The surface this binder covers is a helix and its surroundings on the helicase C-terminal domain of human DDX43, a probable ATP-dependent RNA helicase. It mixes exposed hydrophobic side chains with polar and charged ones.

The target: SVKQNIIVTTEEEKWSHMQTFLQSMSSTDKVIVFVSRKAVADHLSSDLILGNISVESLHGDREQRDREKALENFKTGKVRILIATDLASRGLDVHDVTHVYNFDFPRNIEEYVHRIGRTGRAGRTGVSITTLTRNDWRVASELINILERANQSIPEELVSMA

The starting 82-residue minibinder: QSFLPFFIDAEKDPLYRRVYAQVKDFSPEQAEAFLRANRGDPALARAIAQALLILAVYNEDLRNSPPLTALIRETFEELRRQ

Predicted structure:
């Protein structure tokens, strides 16, 4: 099962929310951070590297050898933060992911369900954290329906967007 | 403190794109030398440092070069002071 946490915020504040989460990680936490574009993946990864935070990043422009090495580092726990686009995450099979962090809301609700399904495996409860802005208003009703069916908390800010 | 506000939008900046193409196959030693040689031009130094940093996301030889990563960090810190 997956506990689904929703944060309605602004584009400017998304980074701050993610930093708060990263600072709260325990040594056994392993997170996939989903982003919508390669440029966002590159910029977030770069900022983390400058801050001496270990990270791997996947997108479709990487050579297969580099992709396999990044996945090995993530699977073994050498690196506990993986930043990925939806396309690069196809076929990703890592059983001990504790958190999914949706930095950008996905293109549609089907991708949301696919993303959060990357955690909560092998009898474990996973956690998803999703930041969205009021520009994401079109998905609010569908997201509320997903949260209701899963008996999850629904923040007032999300309701006001629907 | 985050450097996100200083990153160039690659889709909108032809200088950055030319720099990226020029440095994409550099060794760590070549990368360091190139950035040092161009530190006197802030716009060019910014583009070089960013391109190398993004390449380092995916290239362990670049990422695991302490002289290069220190120089890149110094370059961004100089830009912040401006």
């Amino acid at each position: 099962s997956v506990k689904q946490n929703i944060i309605v915020t602004t584009e400017e504040e998304k980074w701050s929310h993610m930093q708060t989460f990263l600072q709260s990680m325990s040594s056994t936490d392993k997170v996939i951070v989903f982003v919508s574009r390669k440029a966002v993946a590159d910029h977030l990864s770069s900022d983390l590297i400058l801050g001496n935070i270990s990270v791997e990043s996947l997108h479709g422009d990487r050579e297969q050898r580099d992709r396999e090495k990044a996945l090995e580092n993530f699977k073994t726990g050498k690196v506990r933060i993986l930043i990925a686009t939806d396309l690069a995450s196809r076929g990703l099979d890592v059983h001990d992911v504790t958190h999914v962090y949706n930095f950008d809301f996905p293109r549609n609700i089907e991708e949301y369900v696919h993303r959060i399904g990357r955690t909560g495996r092998a009898g474990r409860t996973g956690v998803s954290i999703t930041t969205l802005t009021r520009n994401d208003w079109r998905v609010a009703s569908e997201l509320i329906n997903i949260l209701e069916r899963a008996n999850q908390s629904i923040p007032e800010e999300l309701v006001s967007m629907a | 403190q985050s450097f996100l506000p200083f990153f160039i939008d690659a889709e909108k900046d032809p200088l950055y794109r030319r720099v990226y193409a020029q440095v994409k196959d550099f060794s760590p030693e070549q990368a360091e030398a190139f950035l040092r040689a161009n530190r006197g031009d802030p716009a060019l130094a910014r583009a070089i440092a960013q391109a190398l940093l993004i390449l380092a996301v995916y290239n362990e030889d670049l990422r695991n070069s302490p002289p290069l990563t220190a120089l890149i960090r110094e370059t961004f810190e100089e830009l912040r002071r401006q």

Every structure and binding effect here is computed, not measured. Each design modifies the baseline, meaning the best variant so far.

Problem: Binder Phe3, in helix 1, touches target Leu50 and makes a backbone hydrogen bond with Asp47. Binder Tyr58, in helix 4, hydrogen-bonds to target Asp42 and His59. What do F3Y and Y58K do together?

Solution: Predicted binding is unchanged, and the baseline stays. Tyr3 keeps the old contacts, while Lys58 forms a salt bridge with target Glu63 but sits near Lys38, so attraction and repulsion may cancel.

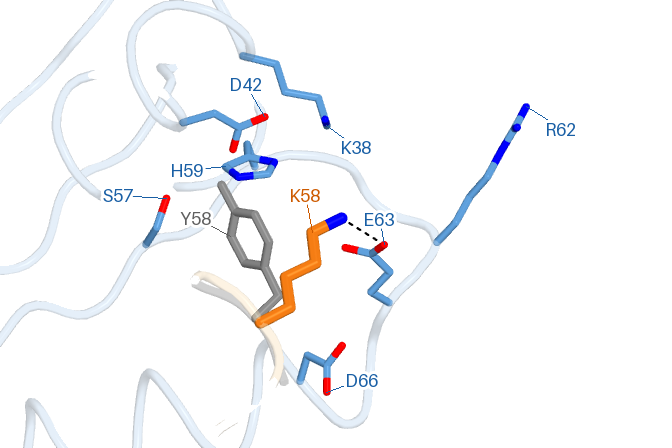
Y58K, old side chain gray and new orange, with target residues including Lys38, Asp42 and Glu63 in blue. Each close-up shows one of several predicted models, with close polar atoms joined by dashes; the text counts only contacts that most of the models share.

Problem: What about F3Y alone, beside target Asp47 and Leu50?

Solution: The predicted effect is slightly positive, and F3Y joins the baseline. Tyr3 keeps the same partners and binder Leu4 loses several, so the contacts don't explain the gain.

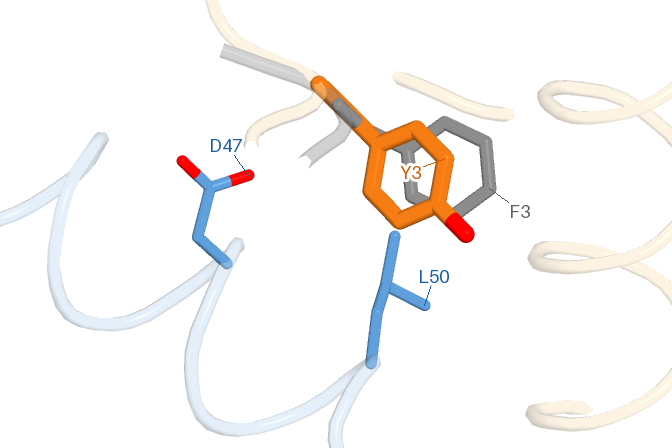
F3Y beside target Asp47 and Leu50.

Problem: Binder Phe7, in helix 1, rests against target His43 and Ser46. How does F7S fare?

Solution: Predicted binding is reduced. Ser7 hydrogen-bonds to His43 but leaves Ser46, and binder Ser2 and Tyr3 lose their bonds to target Asp47. Serine may be too short to keep this helix seated.

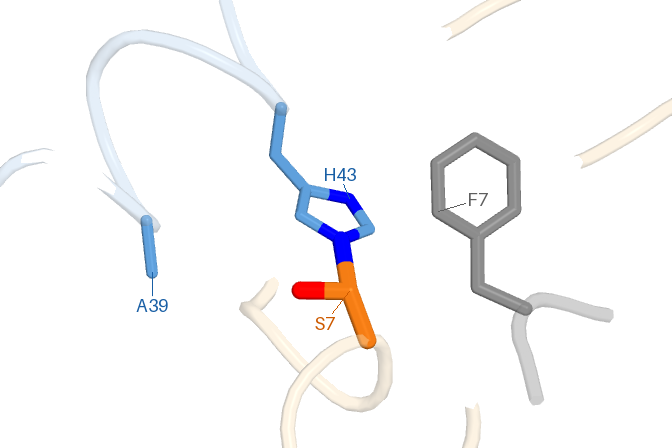
F7S near target Ala39 and His43, with the old binder laid onto the new pose.

Problem: Binder Tyr58 bonds to target Asp42 and His59 and leans on Arg62. What follows from Y58S?

Solution: The change is predicted to be damaging. Ser58 only grazes target Arg62 and Asp66. Lysine also gives up those hydrogen bonds, so the cost here may lie in lost reach.

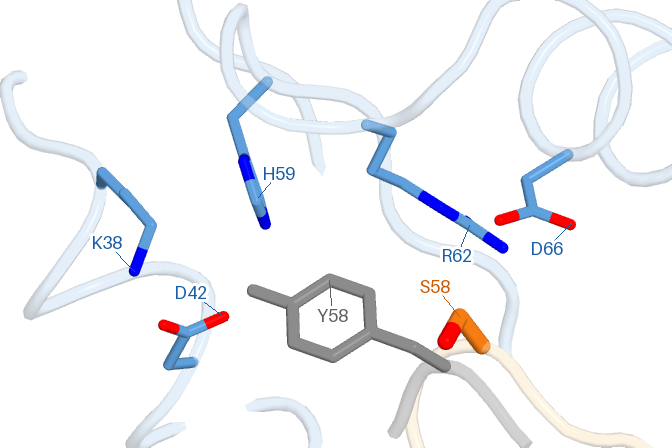
Y58S among target Asp42, His59, Arg62 and Asp66.

Problem: What if F7Q replaces the binder ring lying against target His43 and Ser46?

Solution: It is predicted to be tolerated, though the baseline keeps Phe7. Gln7 touches and hydrogen-bonds to His43. Serine does too, which suggests that glutamine's extra length matters.

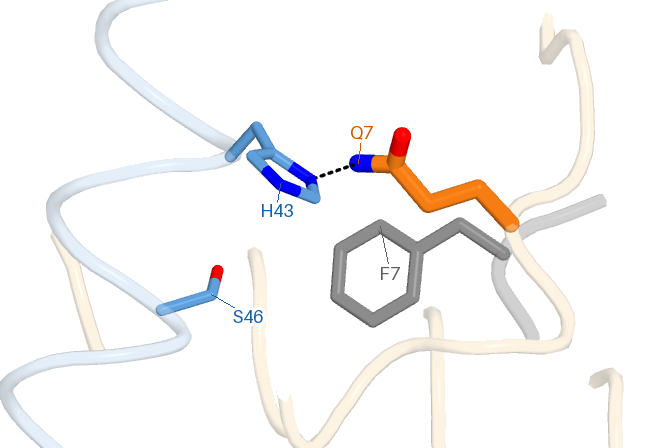
F7Q beside target His43 and Ser46.

Problem: Binder Glu60, in helix 5, forms a salt bridge with target Lys69 but lies near the like-charged Glu56. What does E60D do?

Solution: Predicted binding is unchanged, so Glu60 stays. Asp60 keeps the bridge, and either acid seems to serve.

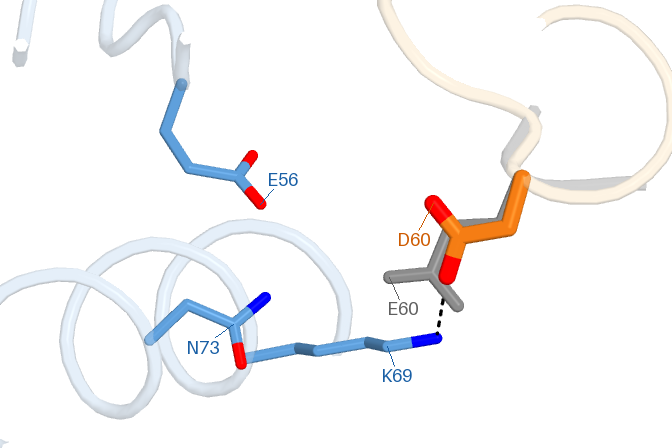
E60D with target Glu56, Lys69 and Asn73.

Problem: In binder helix 4, Leu53 touches target Ser46, Ile49 and Leu50, while Tyr58 engages target Asp42, His59 and Arg62. How does L53A with Y58K fare?

Solution: Predicted binding is greatly improved, and both changes enter the baseline. Ala53 makes a backbone hydrogen bond with Ser46, Lys58 lies against Arg62, and binder Leu4 regains target Trp15, Leu44 and Asp47. A smaller residue may let the helices settle closer, but neither change is tested alone.

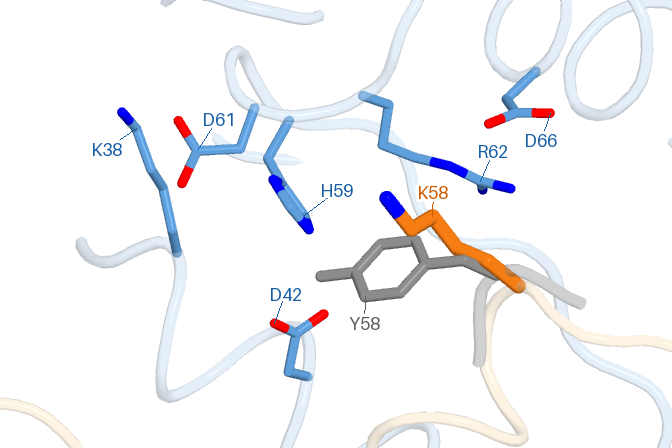
Y58K near target Asp42, His59 and Arg62.

Problem: Binder Thr69, in helix 6, only brushes target Leu50. What happens with T69W?

Solution: The predicted effect is neutral, and the baseline stands. Trp69 covers target Ile49 and Leu50, but contacts lost elsewhere, including binder Arg63 against Ile49, may offset that.

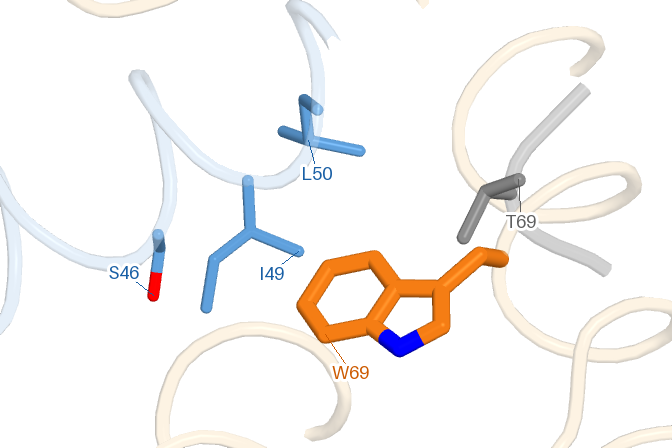
T69W with target Ser46, Ile49 and Leu50.

Problem: Binder Ile8, in a loop, skims target His43, and binder Phe76, in helix 6, meets target Leu50. What do I8K and F76L do?

Solution: The pair is predicted to be tolerated but is not carried forward. Lys8 finds no lasting partner and Leu76 hardly reaches Leu50, suggesting both positions are peripheral.

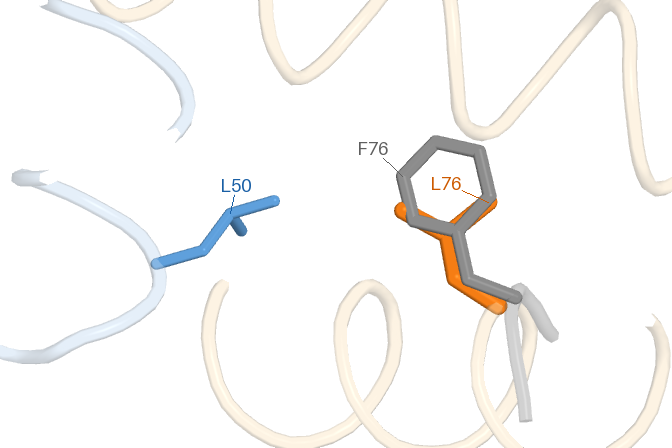
F76L beside target Leu50.

Problem: Binder Ile72, in helix 6, also sits against target Leu50. How does I72Y fare?

Solution: The predicted effect is strongly negative. Tyr72 still touches Leu50, but binder Ile54 loses its backbone bond to target Ser46. The larger ring may crowd the interface, though the contacts hardly explain so large a drop.

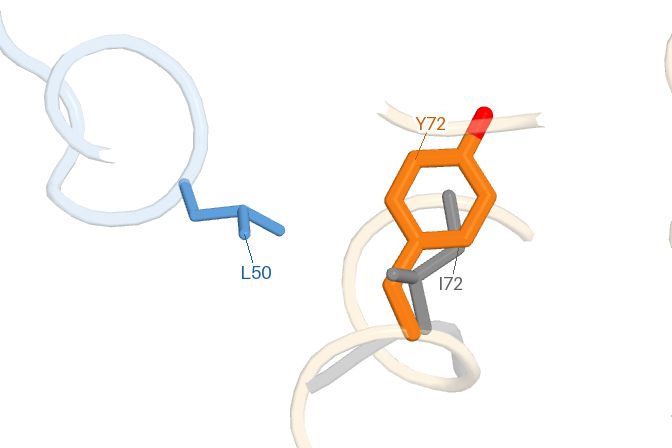
I72Y beside target Leu50.

Problem: Binder Tyr3 contacts target Asp47 and Leu50, and binder Val57, in helix 4, rests on target Ser45 and Ser46. What comes of Y3A with V57H?

Solution: Predicted binding is sharply reduced, and the binder shifts. Ala3 moves to target His43, His57 hydrogen-bonds to both serines, and binder Leu4 leaves target Trp15 and His43. The lost ring, the added bulk or both could be responsible.

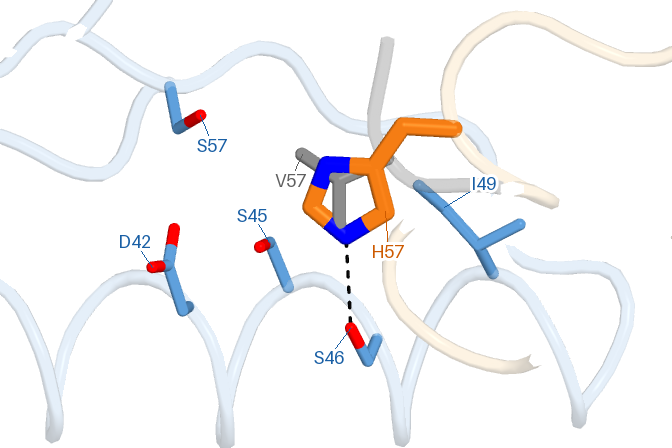
V57H with target Ser45, Ser46 and Ile49.

Problem: Binder Ser2, in the opening loop, hydrogen-bonds to target Trp15 and Asp47. What does S2Y do?

Solution: It is predicted to be damaging. Tyr2 bonds to the target backbone at Glu12, Trp15 and Ser16, while binder positions 2 and 3 lose their bonds to Asp47. The ring probably pulls this segment out of place.

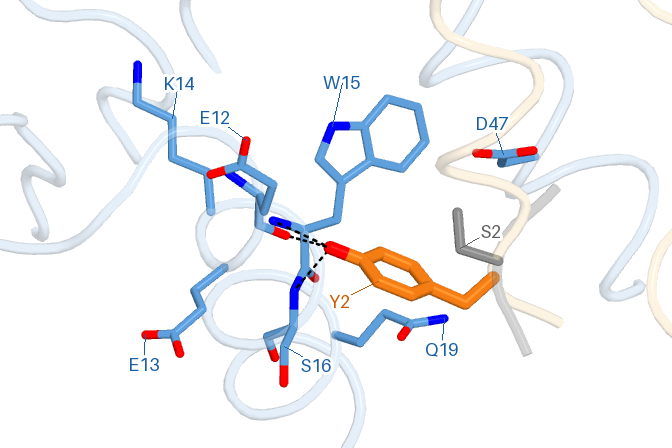
S2Y among target Glu12, Trp15, Ser16, Gln19 and Asp47.

Problem: Binder Leu4, in helix 1, nestles among target Trp15, His43, Leu44 and Asp47. Binder Ile54, in helix 4, touches target Asp42 and His43 and makes a backbone bond with Ser46. What about L4M with I54L?

Solution: The predicted effect is negative. Both side chains keep their neighbours, but the Ser46 bond disappears and binder Arg73 no longer lies against target Leu50, hinting at a subtly altered fit.

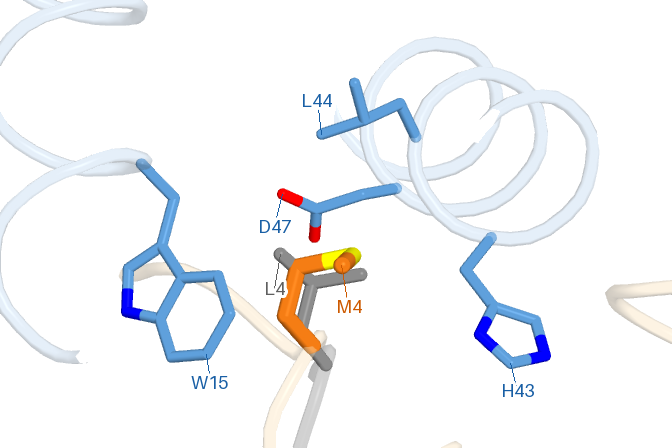
L4M among target Trp15, His43, Leu44 and Asp47.

Problem: And L4M alone, in that same pocket by target Trp15?

Solution: Predicted binding is unchanged, and Leu4 stays. Met4 keeps leucine's partners, which points to I54L as the likely liability in the pair. The bond to target Ser46 is lost here too, so isoleucine's shape may be what counts.

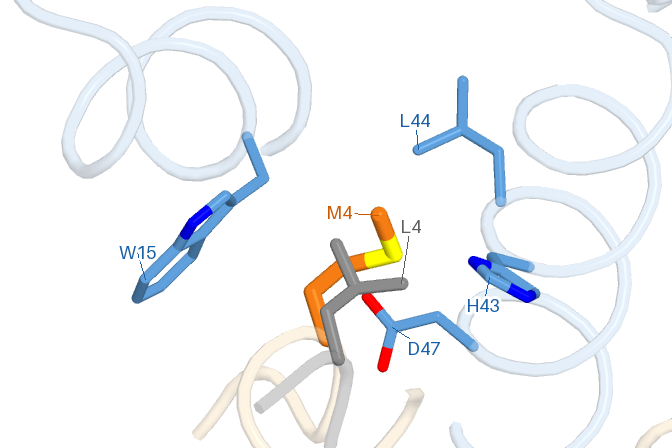
L4M with target Trp15, His43, Leu44 and Asp47.

Problem: What if L4T puts threonine where binder Leu4 meets target Trp15, His43, Leu44 and Asp47?

Solution: Predicted binding is reduced. Thr4 hydrogen-bonds to Asp47 and touches His43 but misses Trp15 and Leu44. Polar bonds apparently cannot replace filling this hydrophobic pocket.

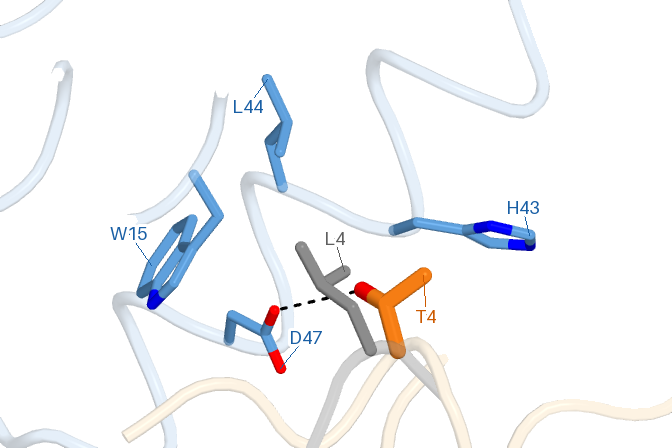
L4T among target Trp15, His43, Leu44 and Asp47.

Problem: Binder Thr69 makes only glancing contact with target Leu50. How does T69L fare?

Solution: The change is predicted to be advantageous and joins the baseline. Leu69 settles against target Ile49, probably adding hydrophobic contact without the rearrangements that accompany tryptophan.

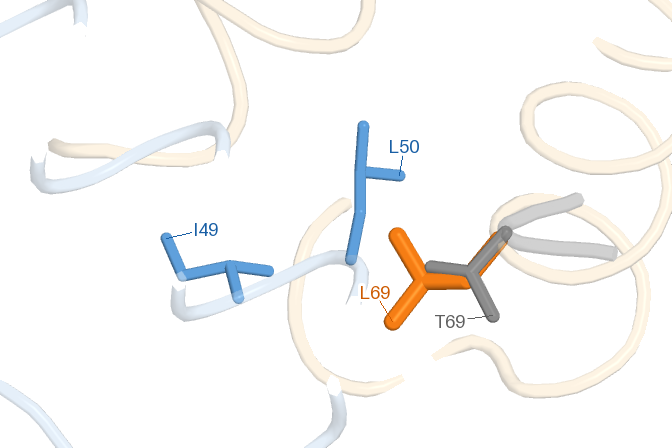
T69L beside target Ile49 and Leu50.

Problem: With binder Leu69 against target Ile49, what does L69I do?

Solution: The predicted effect is neutral, so Leu69 stays. Ile69 touches target Leu50 instead, suggesting that a medium aliphatic side chain can use either half of this patch.

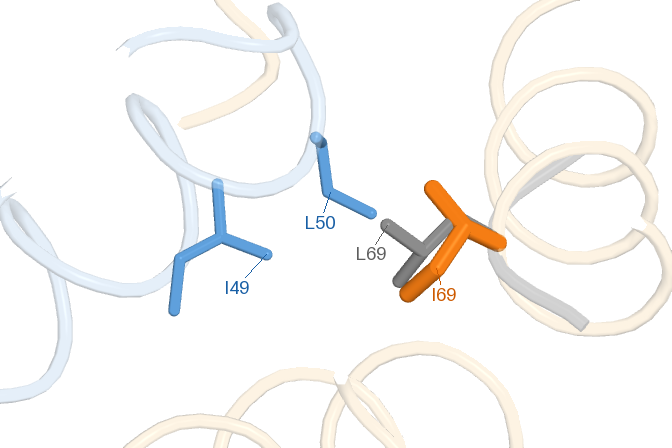
L69I beside target Ile49 and Leu50.

The best design overall carries F3Y, L53A, Y58K and T69L. Its predicted binding is greatly improved over the start, and its interface is modelled with confidence.

Its sequence: QSYLPFFIDAEKDPLYRRVYAQVKDFSPEQAEAFLRANRGDPALARAIAQALAILAVKNEDLRNSPPLLALIRETFEELRRQ

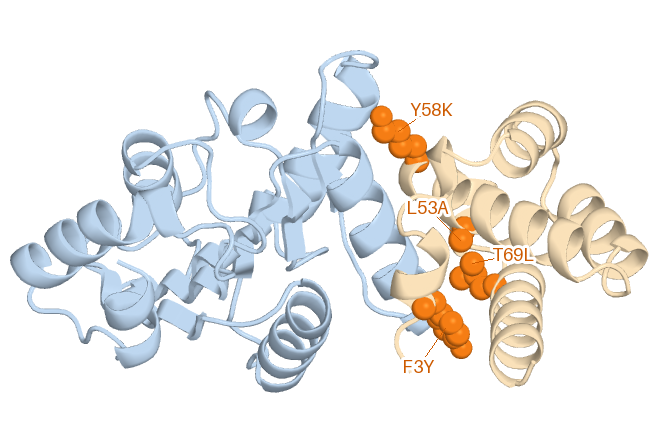
The final complex, target pale blue and binder pale orange, with side chains that differ from the start as orange spheres.

So what does this target want? At the binder's N-terminus, the predictions favor a small Ser2 bonding to target Asp47, tyrosine (narrowly over phenylalanine) at position 3, and leucine or methionine at position 4 to fill the pocket by target Trp15 and Leu44. Binder position 7 does best with some length against target His43, whether phenylalanine or glutamine.

Further along the binder, they favor Ala53 paired with Lys58, with Ile54 and Val57 retained against the target helix around Ser46. Either acid at binder position 60 pairs with target Lys69. The target's Ile49 and Leu50 patch suits medium aliphatic side chains, such as binder Leu69 and Ile72.

The predictions argue against tyrosine at binder positions 2 or 72, threonine at 4, serine at 7 or 58, Y3A combined with V57H, and probably leucine at 54. On this surface, a new hydrogen bond is not expected to make up for a poorer fit.